# Reading a Binder Interface, One Edit at a Time

The target is an HTH hxlR-type domain-containing protein from Actinomycetes, from a family of DNA-binding transcription regulators.

Target sequence: MAKAPRRGPYICGIDAALDVVSGKWKGLILWELDAHRVRRFAELRRGLPGVSEKMLTQHLREMEEDGLVHREVHAEVPPRVEYSLTEHGRTLNQALGPLGAWGVERMRREGPEALDVAETSHG

Starting binder, a 69-residue minibinder: SEELDYYYEETKELINQMAELAKTEADKKVVRRSRKFLERKYRKGNQKKVNKAYLMSKSYQAQLVKESQ

Predicted structure:
């Protein structure tokens, strides 16, 4: 039996790209792994305050399935598990660079307080 | 709490690094606003907003480092 598609169908290339980084955390996970090259689970959580253990676990699994993240288990006692970007994940992060720069320019214009208000208020 | 204090101190350090790298008035304004935001939310014990300040400052500091290269 063919595995049900997890993603798609897609309308365009941008739709396909945004789907793999959907939500708040996946882009931040890519950024964290790019910045630090290798991270253990606890280190990732520490770099992403507010992410739940359940959510981070789910995202890392999905990103591994999408070929973006490499999970390495070192046979120690206790086992040491490390996460890093695959080459595919690095190319995606590079493609997101201009979007990140655009976002920082928005922060320059609007300031952190304006972004906080926009995020919490519709009134 | 220990978590609140940890992210407050980490964010303070990130903002100090932003201040060292800030060259334009826009960057300096972001630094001033970020400090004020952090101090207000920390004083109120608002963990969620201190976490947000940390993530925002981390992103901004990383961009300034990139621009300095």

Where does the binder sit? Its three helices lie against two neighboring parts of the target. One is a mostly greasy surface built from W25, L28, W31, A101, V104, M107, P112 and L115. The other is a turn running from R46 through G47 and L48 to P49. Charged target residues surround them: R108 is positive, while E32, E113, D116 and E119 are negative.

In the starting model, binder helix 3 does most of the work. Y54 and L55 cover the turn, M56 and Y60 reach the greasy surface, and K49, K52 and K58 pair with target acids. Helix 1 adds Y7, whose side chain hydrogen-bonds to the backbone of R46. Helix 2 adds D27, which forms a salt bridge with R108, and F37, which lies against E113 and D116.

Nothing here was measured in a lab: the structures are computed, and each effect is called from a structure prediction model's own rating of the interface. Each edit below is made on the best design so far. Try to guess each answer before reading on.

## 1. Y to V at position 54

What happens when Y54, on binder helix 3, gives up its aromatic ring for the small, branched side chain of V?

The edit is predicted to destabilize the complex, so the starting design remains the best design so far. Y54 lies against G47 and P49 of the target's turn. V54 still meets P49 but loses G47. A likely reason is size: V is too small to cover both residues.

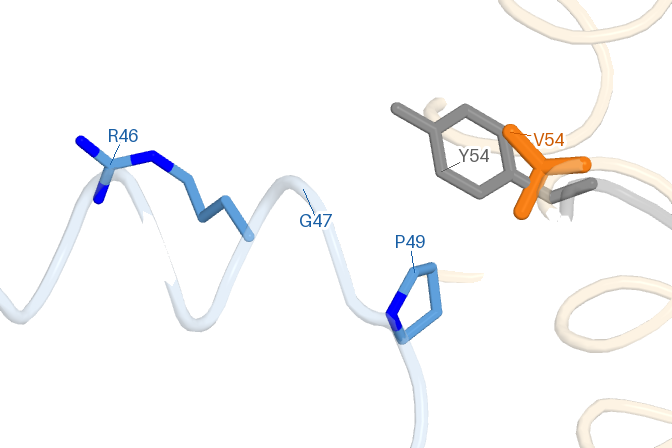
Y54V on the binder, with the old side chain in gray, the new one in orange and target residues R46, G47 and P49 in blue. Here and below, any dashes link polar atoms that lie close in one sampled model; the text counts only contacts that most of the models share.

## 2. M to V at position 56

Two positions along helix 3, M56 is long and flexible. What if it becomes the shorter V?

This edit is predicted to leave the stability of the complex about where it was, and it is not carried forward. M56 touches M107, P112 and L115 on the target's greasy surface, whereas V56 keeps only a light contact with M107. The lost contacts would suggest a penalty, and the model does not show why none appears.

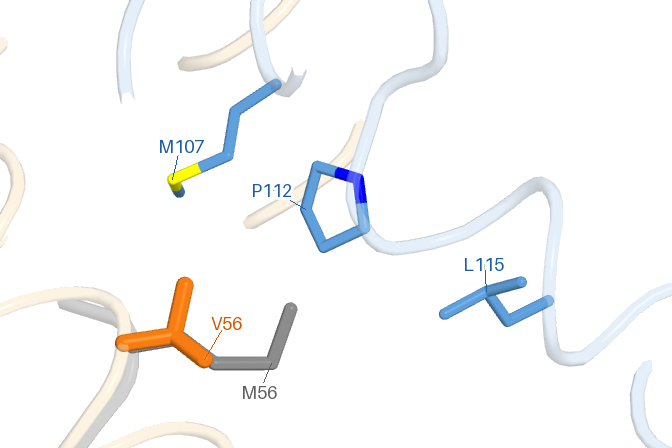
M56V on the binder, with target residues M107, P112 and L115.

## 3. K to I at position 66

Near the end of helix 3, does it matter if the positive charge of K66 is swapped for the greasy side chain of I?

Hardly: the edit is predicted neither to stabilize nor to destabilize the complex noticeably, and K66 stays. K66 only grazes G97 of the target, and I66 has no lasting contact at all. The position probably contributes little because it has so little to lose.

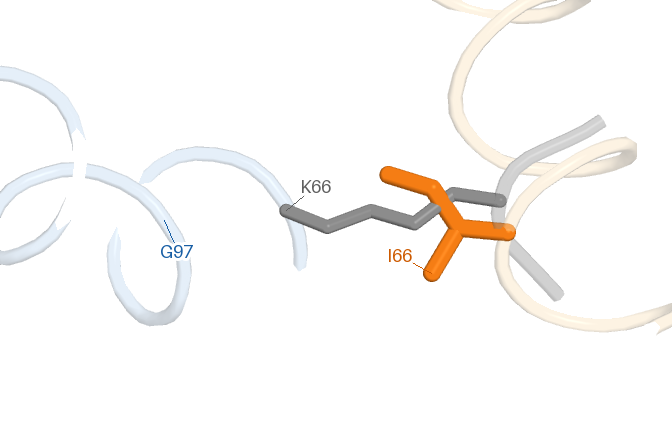
K66I on the binder, with target residue G97.

## 4. A to W at position 26, with D to Y at position 27

Now two neighbors on helix 2 change together. A26 becomes the bulky W, and D27 trades its negative charge for the ring of Y. How does the pair fare?

Together the edits are predicted to destabilize the complex by a large margin, and both are dropped. Before them, D27 forms a salt bridge with the target's R108, and A26 touches the same residue lightly. The model does not settle on a reliable placement for the new pair, so there are no new contacts to interpret. Losing the negative charge opposite R108 may contribute, but the extra bulk of W26 cannot be separated from it.

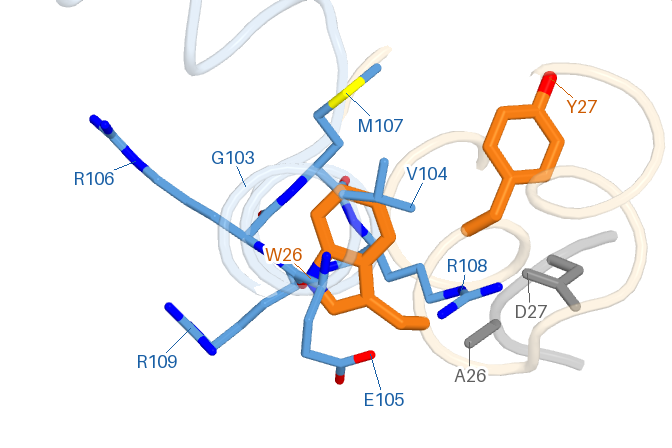
A26W and D27Y laid onto the earlier design's pose, near target residues V104, M107 and R108.

## 5. S to H at position 57

S57, on helix 3, has no steady contact with the target. What does the larger, ring-bearing H do there?

This edit is predicted to stabilize the complex, and H57 becomes part of the best design so far. The new side chain itself only brushes P112. Other changes appear around it: F37, K49 and K52 now touch L115, while K49 loses its salt bridge with D116 and Y60 loses its hydrogen bond to R108. With gains and losses mixed, the contacts do not clearly explain the improvement.

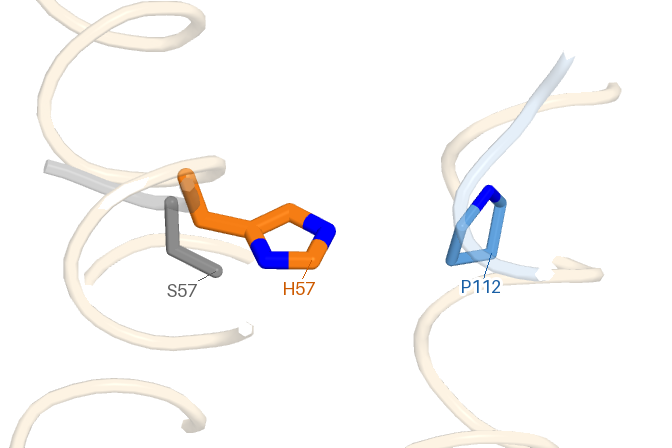
S57H on the binder, with target residue P112.

## 6. R to Y at position 33

R33 is a long, positively charged residue on helix 2. Can an uncharged aromatic Y take its place?

The swap is predicted to destabilize the complex, so R33 is kept. R33 does three things: it hydrogen-bonds to the backbone of E110, lies against P112 and forms a salt bridge with E113. Y33 still covers P112 and gains a hydrogen bond to D116, but the other two links disappear. The lost positive charge beside an acidic stretch of the target is a plausible cause.

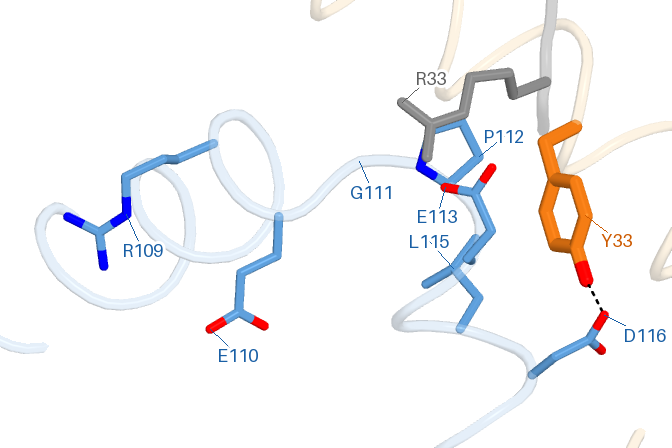
R33Y on the binder, with target residues E110, P112, E113 and D116.

## 7. S to D at position 59, with L to E at position 64

Two helix 3 residues each take on a negative charge, as S59 becomes D and L64 becomes E. What follows?

The pair is predicted to destabilize the complex strongly, and neither edit is carried forward. S59 had rested against the target's W31, and L64 had touched R108 lightly. The edited version has no trustworthy placement, which leaves its contacts unknown. A charge at position 59 probably suits greasy W31 poorly, though the share due to L64E remains open.

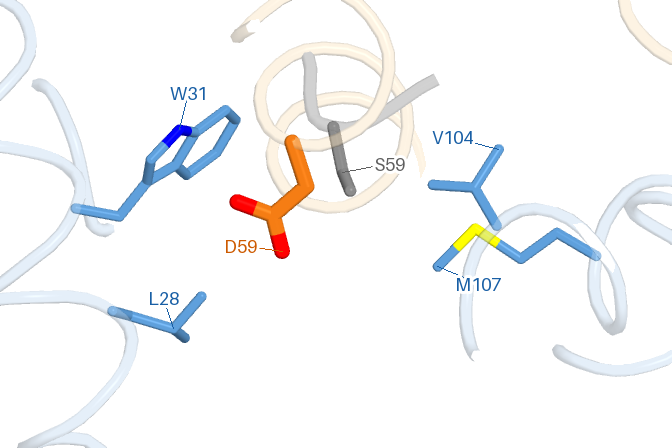
S59D laid onto the earlier design's pose, with target residues L28, W31, V104 and M107.

## 8. Y to W at position 7, with A to E at position 53

On helix 1, Y7 becomes the larger aromatic W. On helix 3, A53 becomes the charged E. Is the interface better or worse for it?

Much worse: the two edits are predicted to destabilize the complex by a wide margin, and the earlier residues stay. Y7 hydrogen-bonds to the backbone of R46 and covers P49. W7 touches both residues but lacks the hydrogen bond, while E53 has no steady contact in place of A53's slight touch on L115. Y6 also loses R46, and R33 loses its hydrogen bond to the backbone of E110. The missing bond at position 7 may be part of the reason, but the pair does not isolate it.

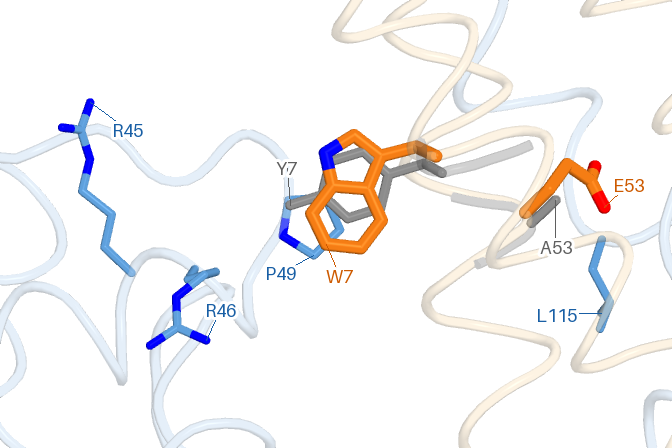
Y7W and A53E on the binder, with target residues R45, R46, P49 and L115.

## 9. F to Y at position 37, with S to Q at position 59

F37, on helix 2, gains a hydroxyl group by becoming Y. S59, on helix 3, is lengthened to Q, which is polar but uncharged. What do they do together?

The pair is predicted to stabilize the complex, and both edits enter the best design so far. Y37 keeps all of F37's neighbors, P112, E113, L115 and D116, and adds a hydrogen bond to D116. Q59 stays against W31, as S59 did. The added hydrogen bond is a reasonable explanation, but the two edits arrived together and neither can claim the gain alone.

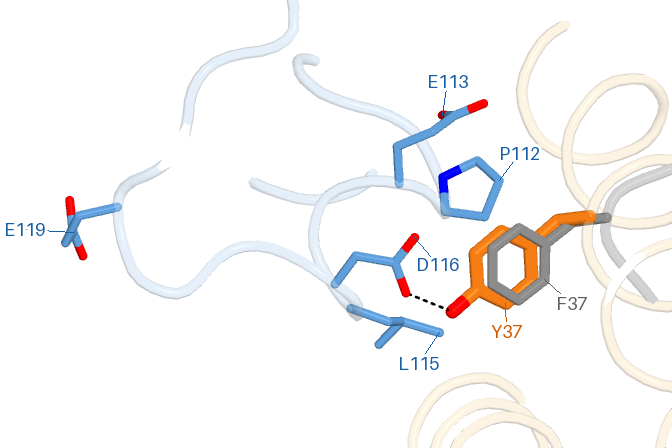
F37Y on the binder, with target residues P112, E113, L115 and D116.

## 10. Q to M at position 59

Does Q59 need its polar end, or will the similarly long but greasy M do?

The exchange is predicted to make no real difference to the stability of the complex, and Q59 remains. Both side chains rest against W31 of the target. Reach toward W31 may therefore matter more here than polarity.

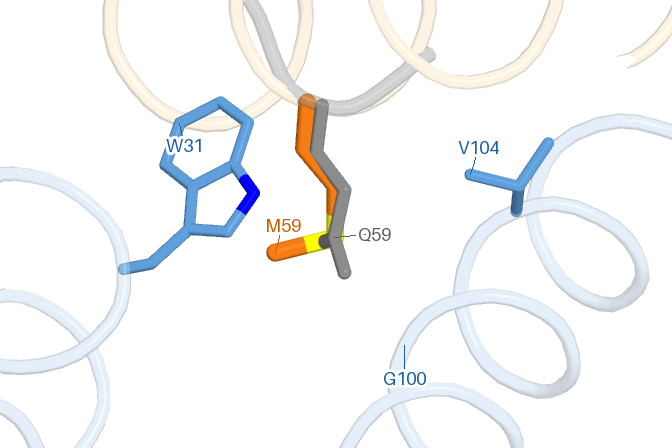
Q59M on the binder, with target residues W31, G100 and V104.

## 11. L to M at position 55

L55 sits on helix 3 beside the target's turn. What if this compact greasy side chain becomes the longer, more flexible M?

Again the complex is predicted to be about as stable as before, and L55 is retained. L55 covers L48 and P49, while M55 covers both and also reaches W25. The two residues are alike in being greasy, which probably explains the similar result, even with the extra contact.

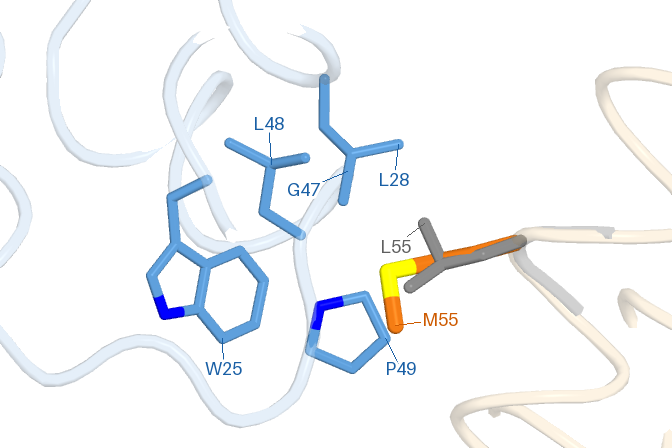
L55M on the binder, with target residues W25, L28, L48 and P49.

## 12. Y to L at position 54, with A to I at position 62

Position 54 is tried again, this time with L, which is bigger than V but still has no ring. On the same helix, A62 grows into I. Where does this lead?

It leads to a large predicted destabilization of the complex, and both edits are set aside. Like V54 before it, L54 holds P49 but loses G47. I62 still touches W31, as A62 did. Elsewhere L55 gains L28, while H57 loses M107 and K58 loses W31. Loss of the aromatic ring at position 54 fits both attempts there, though the added bulk at position 62 may also count.

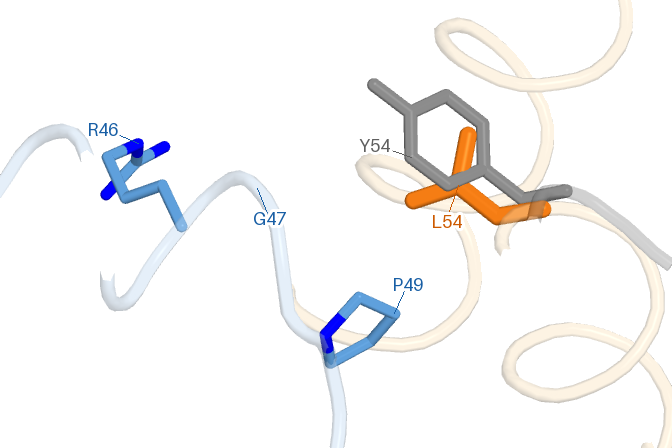
Y54L on the binder, with target residues R46, G47 and P49.

## 13. Y to F at position 7, with L to F at position 55

Y7 loses only its hydroxyl group by becoming F, while L55 is exchanged for the larger, aromatic F. How much can that change?

A great deal, it seems: the pair is predicted to destabilize the complex severely, and it is not kept. F7 still meets P49 but can no longer hydrogen-bond to the backbone of R46. F55 leaves L48 and P49 for W25 and L28. Y6, N51 and K58 each lose a contact with the turn, while K49 gains E119 and M56 gains V104. Weaker hold on the turn is a likely cause, shared between the edits in unknown proportion.

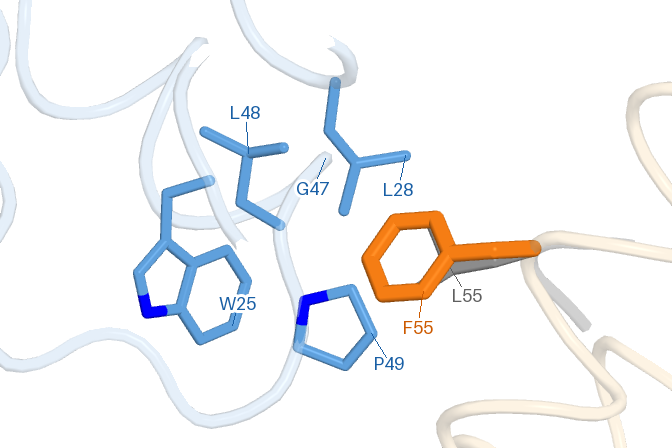
L55F on the binder, with target residues W25, L28, L48 and P49.

## 14. Y to D at position 6

Y6, next door on helix 1, lies against R46. What if this aromatic residue becomes a small, negatively charged D?

The complex is predicted to be neither stabilized nor destabilized to any clear degree, and Y6 stays in place. D6 touches R46 only faintly, but Y7 now rests against that same target residue. This replacement contact may offset what Y6 gave up.

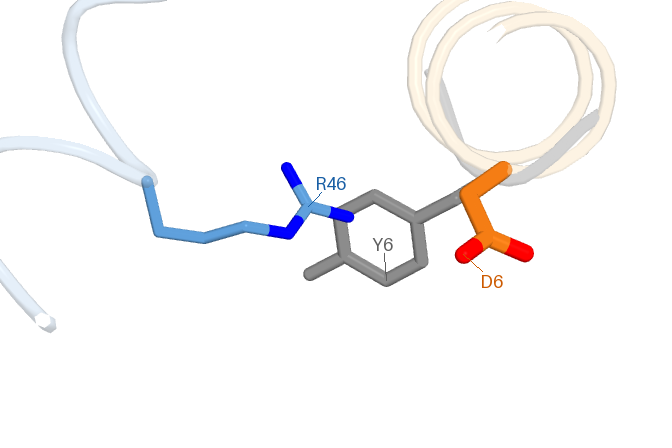
Y6D on the binder, with target residue R46.

## 15. D to G at position 27, with A to D at position 62

Here D27 on helix 2 loses its side chain altogether by becoming G, while A62 on helix 3 gains a negative charge as D. What does the prediction say?

The two edits are predicted to destabilize the complex greatly, and both are rejected. D27 had paired with R108, and A62 had touched W31. No dependable arrangement emerges for the edited version, so its new contacts cannot be described. Losing the charge that faces R108 is one plausible cause, and placing a charge near W31 is another.

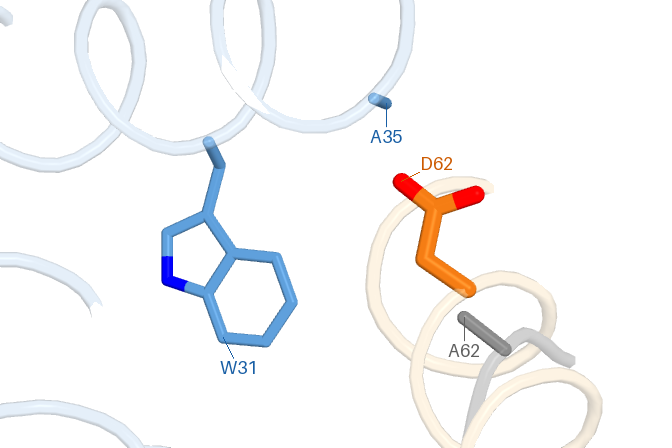
A62D laid onto the earlier design's pose, with target residues W31 and A35.

## 16. M to W at position 56

Position 56 returns, now with the broad aromatic W in place of M. Does the greasy surface accept it?

The edit is predicted to stabilize the complex, and W56 joins the best design so far. M56 had touched M107 and L115. W56 covers both and adds G111 and P112. Nearby, A26 gains R108, R33 gains E113 and Q59 gains L28, while H57 and Y60 let go of M107. The larger greasy area of W probably helps here.

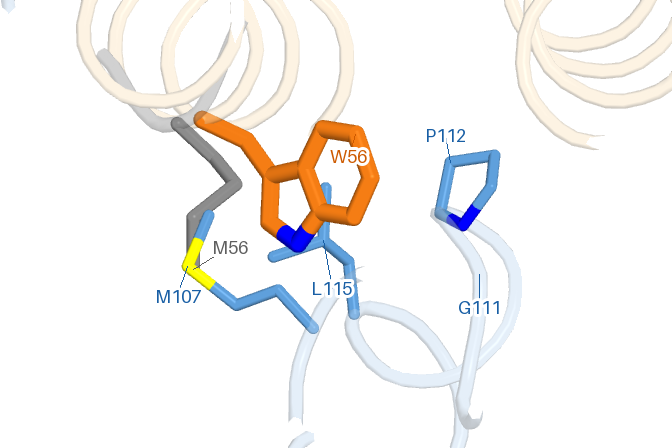
M56W on the binder, with target residues M107, G111, P112 and L115.

## The final sequence

The overall best is the design that now carries F37Y, M56W, S57H and S59Q. Compared with the starting design, it is predicted to stabilize the complex by a large margin.

Final binder sequence: SEELDYYYEETKELINQMAELAKTEADKKVVRRSRKYLERKYRKGNQKKVNKAYLWHKQYQAQLVKESQ

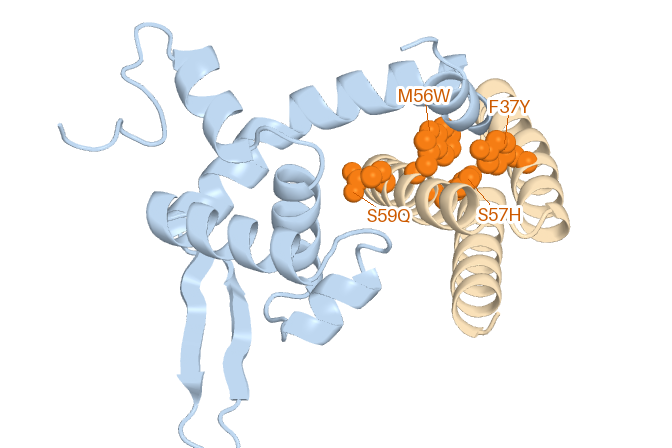
The whole final complex, with the target in pale blue, the binder in pale orange and the side chains that differ from the start as orange spheres.

## What this target wants from a binder

At the turn, the predictions favor Y at position 54, since V alone does worse and L does far worse alongside another edit. They also favor keeping Y7, whose hydrogen bond to the backbone of R46 is missing with both W and F, although each came with a second change. Position 55 accepts L or M; F appears only in a pair that fares badly.

Over M107, P112 and L115, a broad aromatic residue at position 56 is favored. W does better than M, while V is about equal to M. At position 37, Y keeps the contacts of F and adds a hydrogen bond to D116, but its benefit was seen only together with S59Q.

Charge should match the target's own. R33 suits the stretch around E113 better than Y does. A negative residue at position 27 faces R108, and both versions without it are predicted to be far less stable, though each carried another edit. K49 and K58 also pair with target acids in the final model, but neither was varied.

Near W31, position 59 takes Q or M equally well, while D appears only in a poor pair. Position 62 is safest as the small A, because I and D both occur in pairs with large predicted losses. H57 is favored over S for reasons the contacts leave unclear. Positions 6 and 66 tolerate the single changes tried, which makes them reasonable places to adjust other properties.

What should be avoided? The predictions advise against shrinking the aromatic residue at position 54, removing the charges at positions 27 and 33, and placing new acids near W31.